Q: The target is a PTS EIIA type-2 domain-containing protein from Pseudomonadota, possibly a single domain of it.

Target sequence: MPLRDILSPARVALHLPAPDKNGLLQSMGNLLATGNPGLDPAAVFQGLTDRERLGSTGIGGGVAIPHARLPGLPQATGALALLAQPLEYQAIDRRPVQLVFALLVPEEATTGHLQLLALLARRFSNPVARERMLQAKTPPELYNALVEESP

Starting minibinder, 72 residues: QEEERREESREELRRELERLFRRLFEEARESGDEDSRRILRYMARDMYSLFGLDDPEEEERRRRRRRRRFSQ

What is the site like?

A: The binder lays two helices against the target's helical stretch around L114, L117, A118 and A121. The second also reaches target I59, I65 and H67, and target R51, E108 and R122 form salt bridges around this largely nonpolar patch. All structures and binding changes here are computed, and none is confirmed by measurement. Each candidate carries swaps in the binder and is compared with the template, the best design so far.

Q: Binder S36, in the second helix, rests on target S125 and hydrogen-bonds to its backbone. Would S36Y bind less well than the template?

A: Yes, less well, by prediction, and it has no reliable placement on the target. Tyrosine is probably too large for so close an approach.

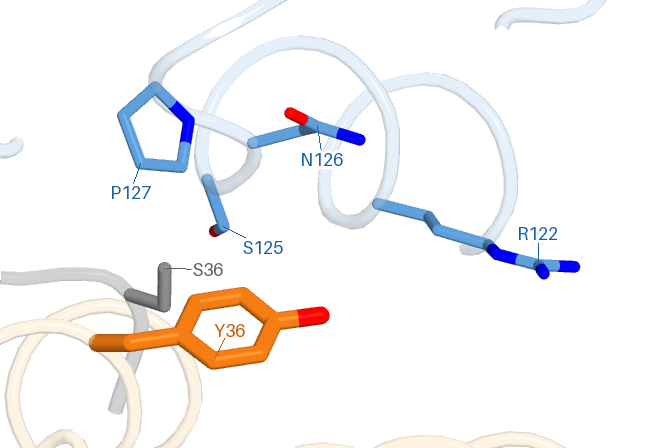
S36Y beside target R122, S125, N126 and P127, with the old side chain gray, the new one orange and target residues blue. These views use one predicted model apiece and draw its polar contacts as dashes; some don't hold up in repeat predictions, and the text doesn't count them.

Q: Binder L17, in the first helix, lies against target L114. How does L17R change binding?

A: Predicted binding stays about as it is. Arginine still touches L114, perhaps through its hydrocarbon stem, and binder Y42 gains a hydrogen bond to the backbone of target S56. The template is unchanged.

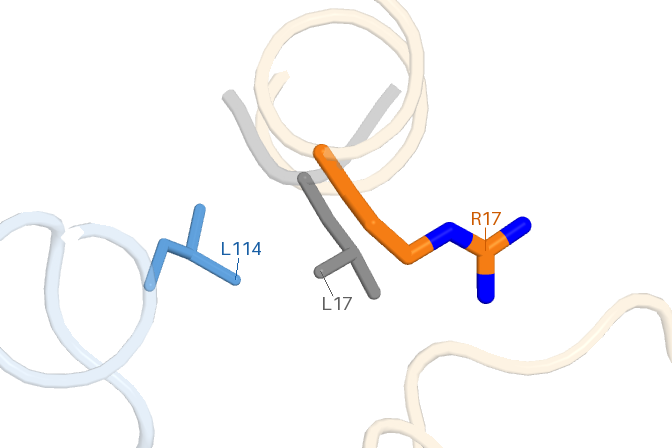
L17R with target L114.

Q: Binder D35, in the second helix, forms a salt bridge with target R95. Assume D35E is introduced. Is binding predicted to drop?

A: No, it is predicted to stay about level. Glutamate pairs with both target R95 and R130 but nears the like-charged D93, while binder I39 loses target F124 and R130. These effects may cancel, and the swap is not kept.

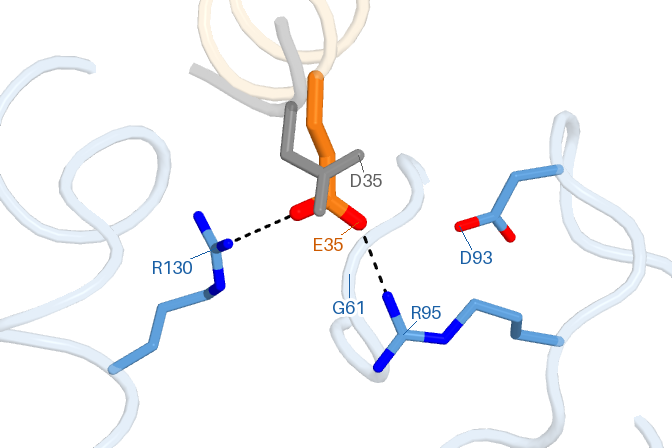
D35E among target G61, D93, R95 and R130.

Q: Binder F21 touches target A121, and binder M47 touches target L117. Which way does affinity move with F21L/M47P?

A: Downward, in the prediction, with no dependable pose. Proline may disrupt the second helix, but the smaller side chain at 21 could also contribute.

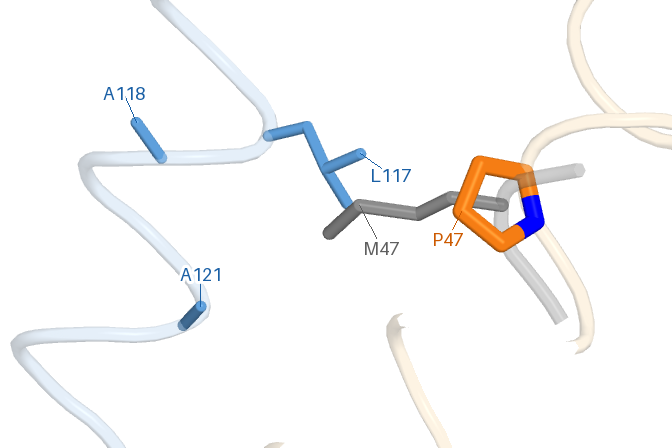
M47P near target L117, A118 and A121.

Q: In the first helix, binder E12 has no lasting target contact, while L24 sits against target A118 and R122. Would E12D/L24N bind less well?

A: Yes, it is expected to. D12 remains off the interface and N24 only grazes those two residues. Despite small gains elsewhere, binder I39 and M43 also lose contacts. Lost nonpolar packing at 24 is a plausible cause, though neither swap is tried alone.

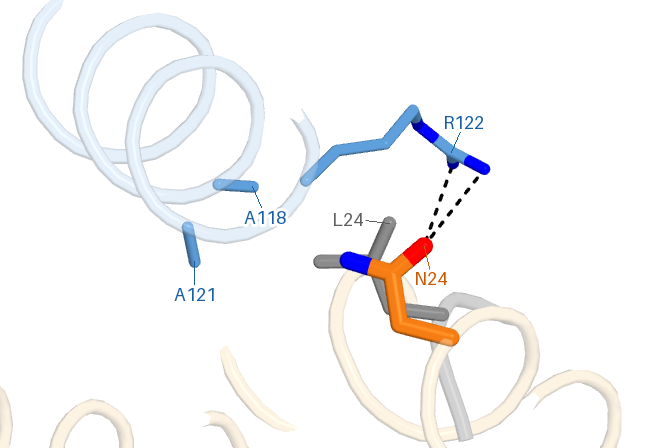
L24N facing target A118, A121 and R122.

Q: Back at binder S36, with its hydrogen bond to the backbone of target S125, what does S36D do to binding?

A: It erodes predicted binding and leaves the pose uncertain. Aspartate normally cannot donate a hydrogen bond as serine can. Taken with the tyrosine result, this suggests a spot suited to a small, neutral hydroxyl side chain.

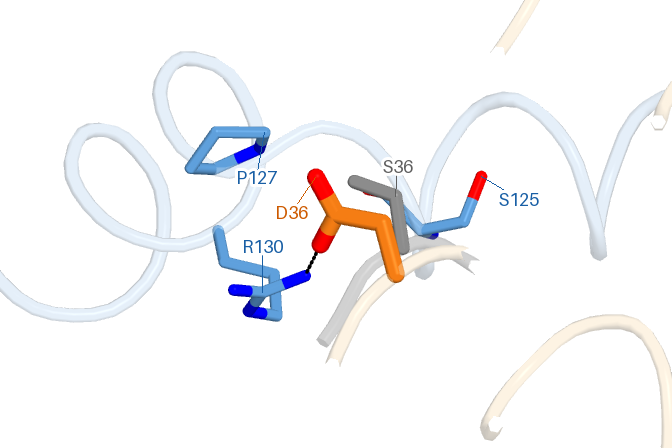
S36D beside target S125, P127 and R130.

Q: Binder L20, in the first helix, meets target L114, Q115 and A118. With L20F, is binding predicted to drop?

A: Yes, it is predicted to drop, and no convincing pose emerges. A rigid ring may not fit where the two helices meet.

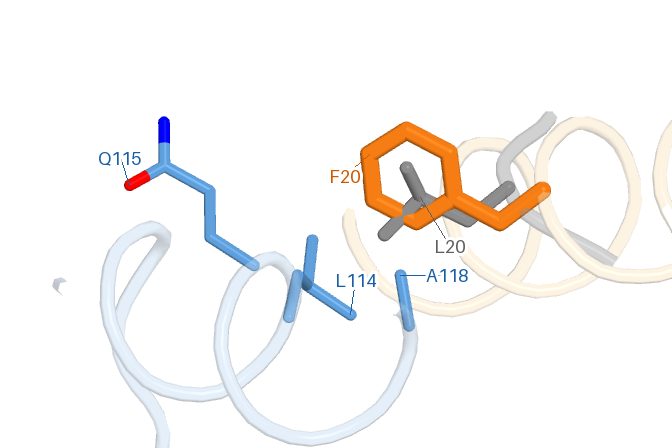
L20F against target L114, Q115 and A118.

Q: Binder L40, in the second helix, covers target A121 and S125. Where does affinity go with L40Q?

A: Computed affinity goes down, and the binder's placement becomes unclear. An amide over A121 would likely give up water without finding good replacement partners.

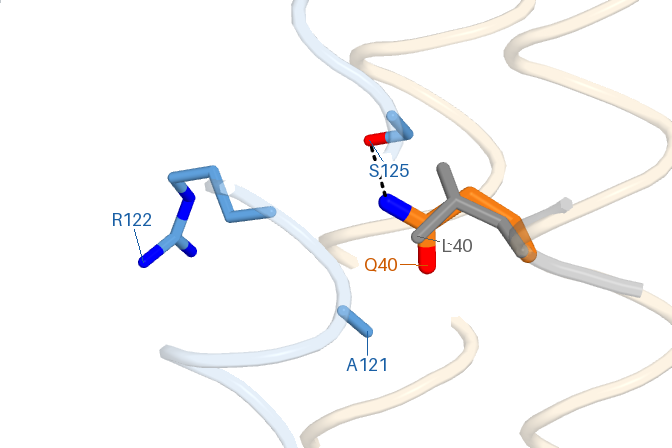
L40Q near target A121, R122 and S125.

Q: Binder R6, in the N-terminal loop, pairs with target E108, and binder L20 meets target L114, Q115 and A118. Would R6K/L20I bind less well?

A: No, about as well, as modelled. K6 has no steady partner, while I20 keeps L114 and A118 but not Q115. The salt bridge seems dispensable here, and position 20 appears to accept an aliphatic side chain of leucine's size. Neither swap is carried forward.

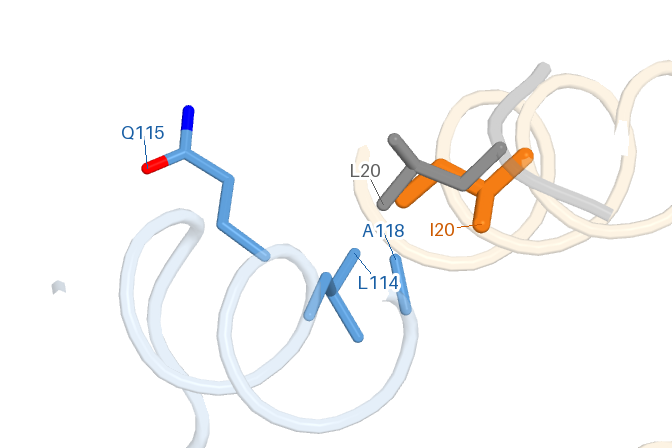
L20I against target L114, Q115 and A118.

Q: Binder E7, in the same loop, makes no regular contact with the target. How does E7I change binding?

A: It boosts predicted binding. I7 nestles against target T110, T111 and L114 and forms a backbone-to-backbone hydrogen bond with A109. Binder E4 now hydrogen-bonds to target T110, and binder R5 pairs its backbone with target T111, although binder L13 and L20 give up some packing. A nonpolar anchor seems to settle the loop onto the target. This candidate becomes the template.

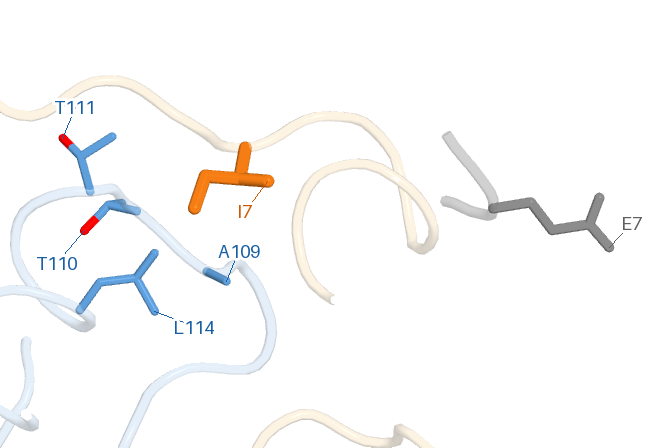
E7I with target A109, T110, T111 and L114, the old binder overlaid on the new pose.

Q: Binder Y42, in the second helix, lies on target I59 and I92. Assume Y42N. Is binding predicted to drop?

A: Yes, it is predicted to drop sharply, with no trustworthy pose. A short amide probably cannot cover two isoleucines as the ring does.

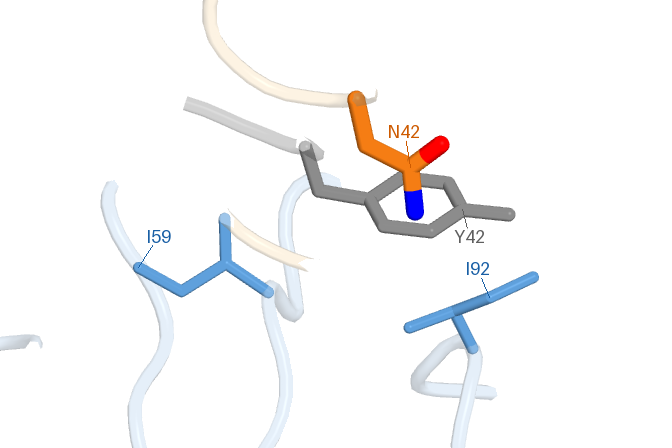
Y42N with target I59 and I92, the variant overlaid on the template's pose.

Q: Binder R38 has no steady partner, while its neighbour I39 contacts target I59, G60, S125 and R130. Which way does affinity move with R38F/I39H?

A: Far downward, by prediction, and the pose is unresolved. The more polar histidine may suit isoleucine's niche poorly, but its effect cannot be separated from that of F38.

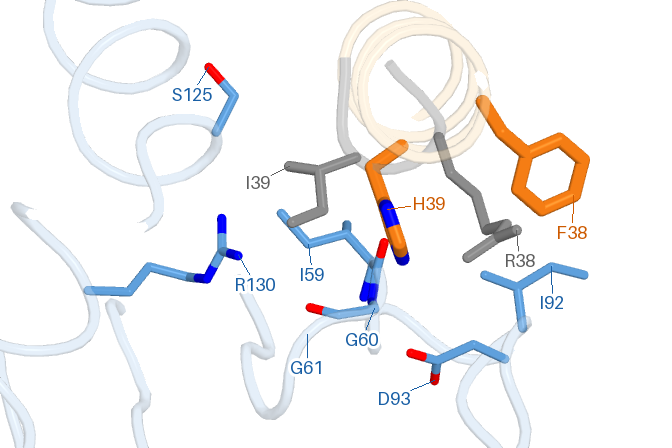
R38F/I39H near target I59, G60, G61, I92, D93, S125 and R130, the variant overlaid on the template's pose.

Q: In the second helix, binder D46 forms a salt bridge with target R51 and touches H67, and binder M47 touches target L117. Would D46N/M47F bind less well?

A: No, it is predicted to bind better. N46 hydrogen-bonds to target R51, packs against I65 and H67, and makes a backbone hydrogen bond with H67. F47 spans target I65 and L117, while binder M43 loses I65. A neutral amide may be easier to bury, and the ring may fill the space better, but neither earns the credit alone. Both swaps join E7I in the template.

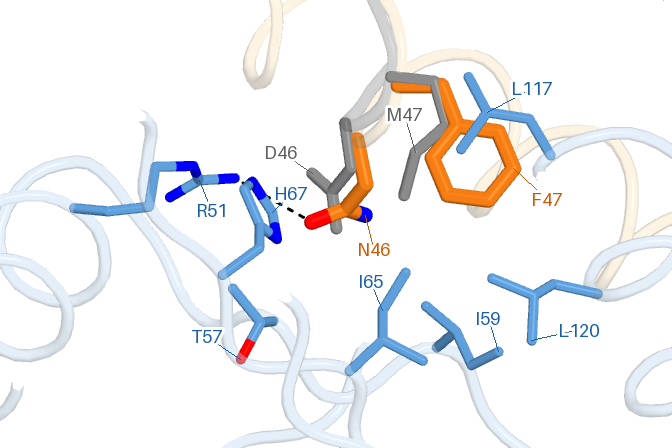
D46N/M47F among target R51, T57, I59, I65, H67, L117 and L120.

Q: Binder E27, in the first helix, has a salt bridge to target R122. What does E27F do to binding?

A: It leaves modelled binding roughly as is. F27 finds no lasting contact, and small gains and losses appear elsewhere. The bridge probably adds little, and the template keeps E27.

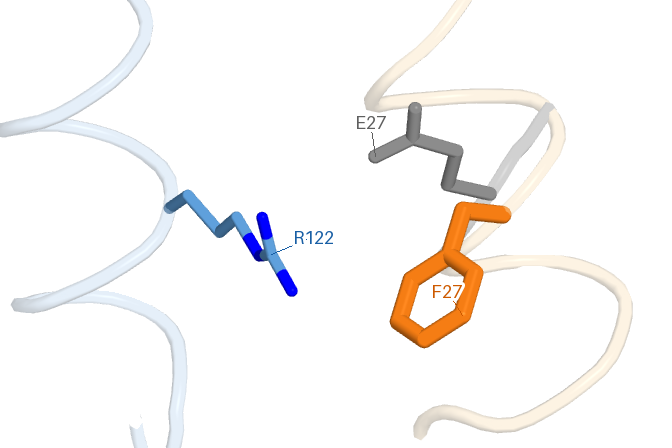
E27F with target R122.

Q: Binder L13, in the first helix, rests on target A109. Assume L13A. Is binding predicted to drop?

A: Yes, it is predicted to drop. A13 only brushes target L114. Some packing is gained elsewhere, but binder N46 loses its contacts with target H67, and binder F51 its backbone hydrogen bond to target R69. Leucine's bulk may help seat both helices.

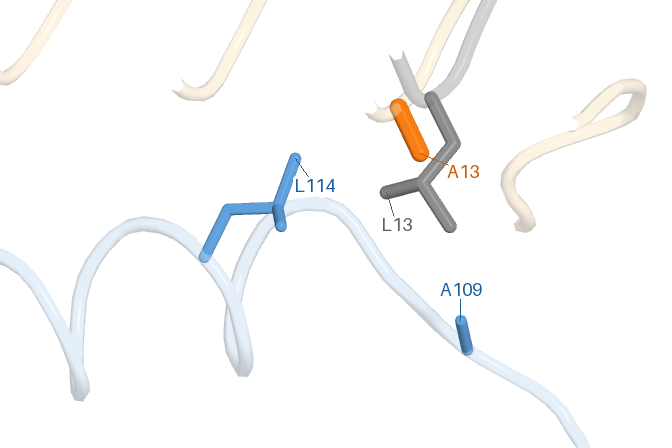
L13A near target A109 and L114.

Q: Binder F51, in the second helix, touches target A109 and L117 and has that backbone hydrogen bond to R69. Where does affinity go with F51Y?

A: Upward, in the prediction. Y51 packs against target R69, A109, L114 and L117, and binder L13, L20 and L24 gain contacts along the target helix. Hydrogen bonds are lost from binder 51 to target R69, N46 to target H67, and S49 to target R51. The hydroxyl shows no hydrogen bond of its own, so broader packing is the likelier reason. F51Y enters the template.

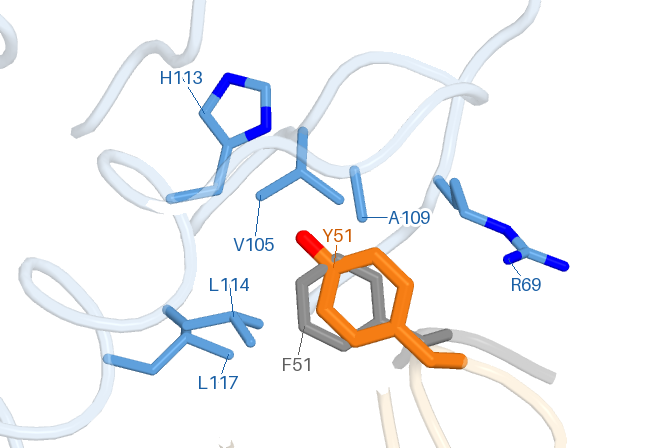
F51Y among target R69, V105, A109, H113, L114 and L117.

Q: Binder L40 covers target A121, and binder Y42 lies on target I59 and I92. Would L40R/Y42Q bind less well?

A: Yes, far less well by prediction, with no credible pose. The blame cannot be divided, but the result agrees with L40Q and Y42N: both positions seem to need a substantial nonpolar surface.

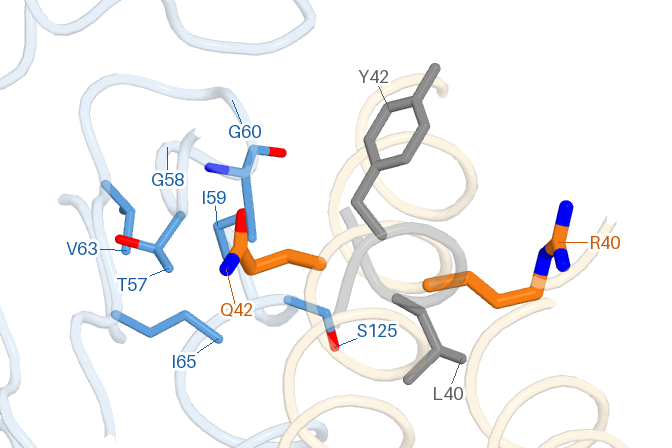
L40R/Y42Q near target T57, G58, I59, G60, V63, I65 and S125, the variant overlaid on the template's pose.

Q: Binder E3, in the N-terminal loop, grazes target T111, and binder D35 now has no steady partner. How does E3D/D35L change binding?

A: Predicted binding stays much the same. D3 pairs its backbone with target G112, L35 touches target G61, and binder L50 gains a backbone hydrogen bond to target R69. The contacts don't explain the lack of gain, and the swaps are not kept.

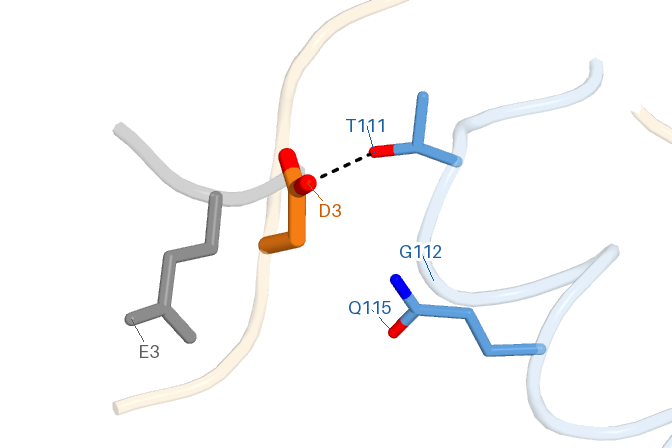
E3D beside target T111, G112 and Q115.

Q: Binder A28, in the first helix, has no steady target contact. With A28V, is binding predicted to drop?

A: No, it is predicted to stay about level. Valine doesn't engage the target either, which probably explains it. The template stands.

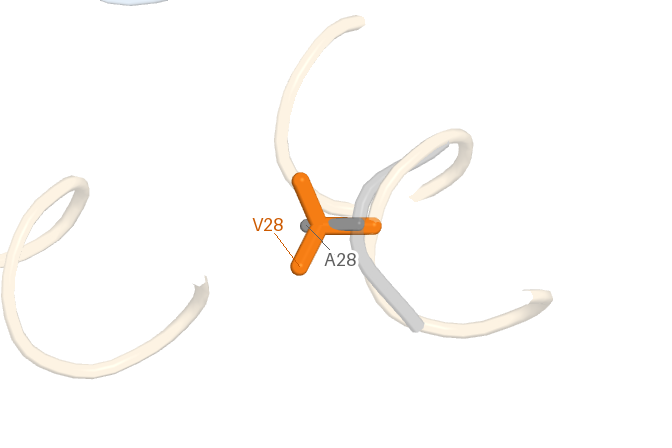
A28V, with no target residue close enough to draw.

Q: Which design comes out best overall?

A: The one carrying E7I/D46N/M47F/F51Y. It is predicted to bind far better than the start, and its modelled interface is confident.

Final sequence: QEEERRIESREELRRELERLFRRLFEEARESGDEDSRRILRYMARNFYSLYGLDDPEEEERRRRRRRRRFSQ

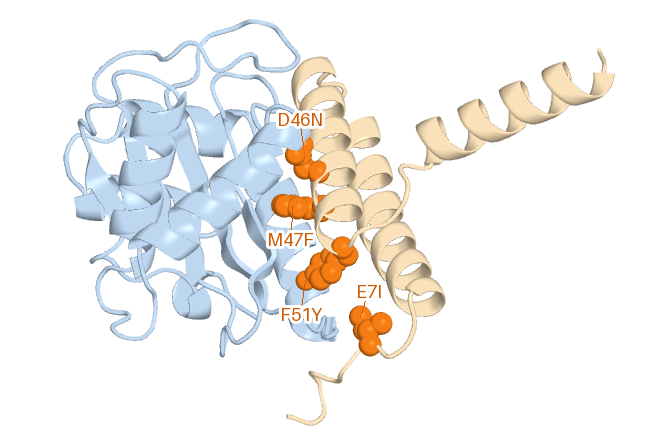
The whole final complex, with the target pale blue, the binder pale orange and side chains that differ from the start as orange spheres.

Q: What does this target want from a binder?

A: The predictions favor broad nonpolar coverage. On the first helix, that means leucine at binder 13, leucine or isoleucine at 20 and probably a nonpolar residue at 24, facing target L114 to R122. On the second, they favor leucine at 40 over target A121, tyrosine at 42 over target I59 and I92, and tyrosine at 51 between target R69 and L117. N46 and F47 are favored as a pair near target I65. Binder F21, I39, M43 and L50 complete the patch, though none is tested alone.

At the edges, the predictions favor isoleucine at binder 7, apparently anchoring the loop along target A109 to T111, and a small serine at 36 against the backbone of target S125. Positions 17, 27, 28 and 35 tolerate the swaps tried, and the outer salt bridges seem to matter little. The predictions argue against polar side chains at 40 and 42, bulk or negative charge at 36, phenylalanine at 20, alanine at 13 and, less certainly, histidine at 39 or proline within the second helix.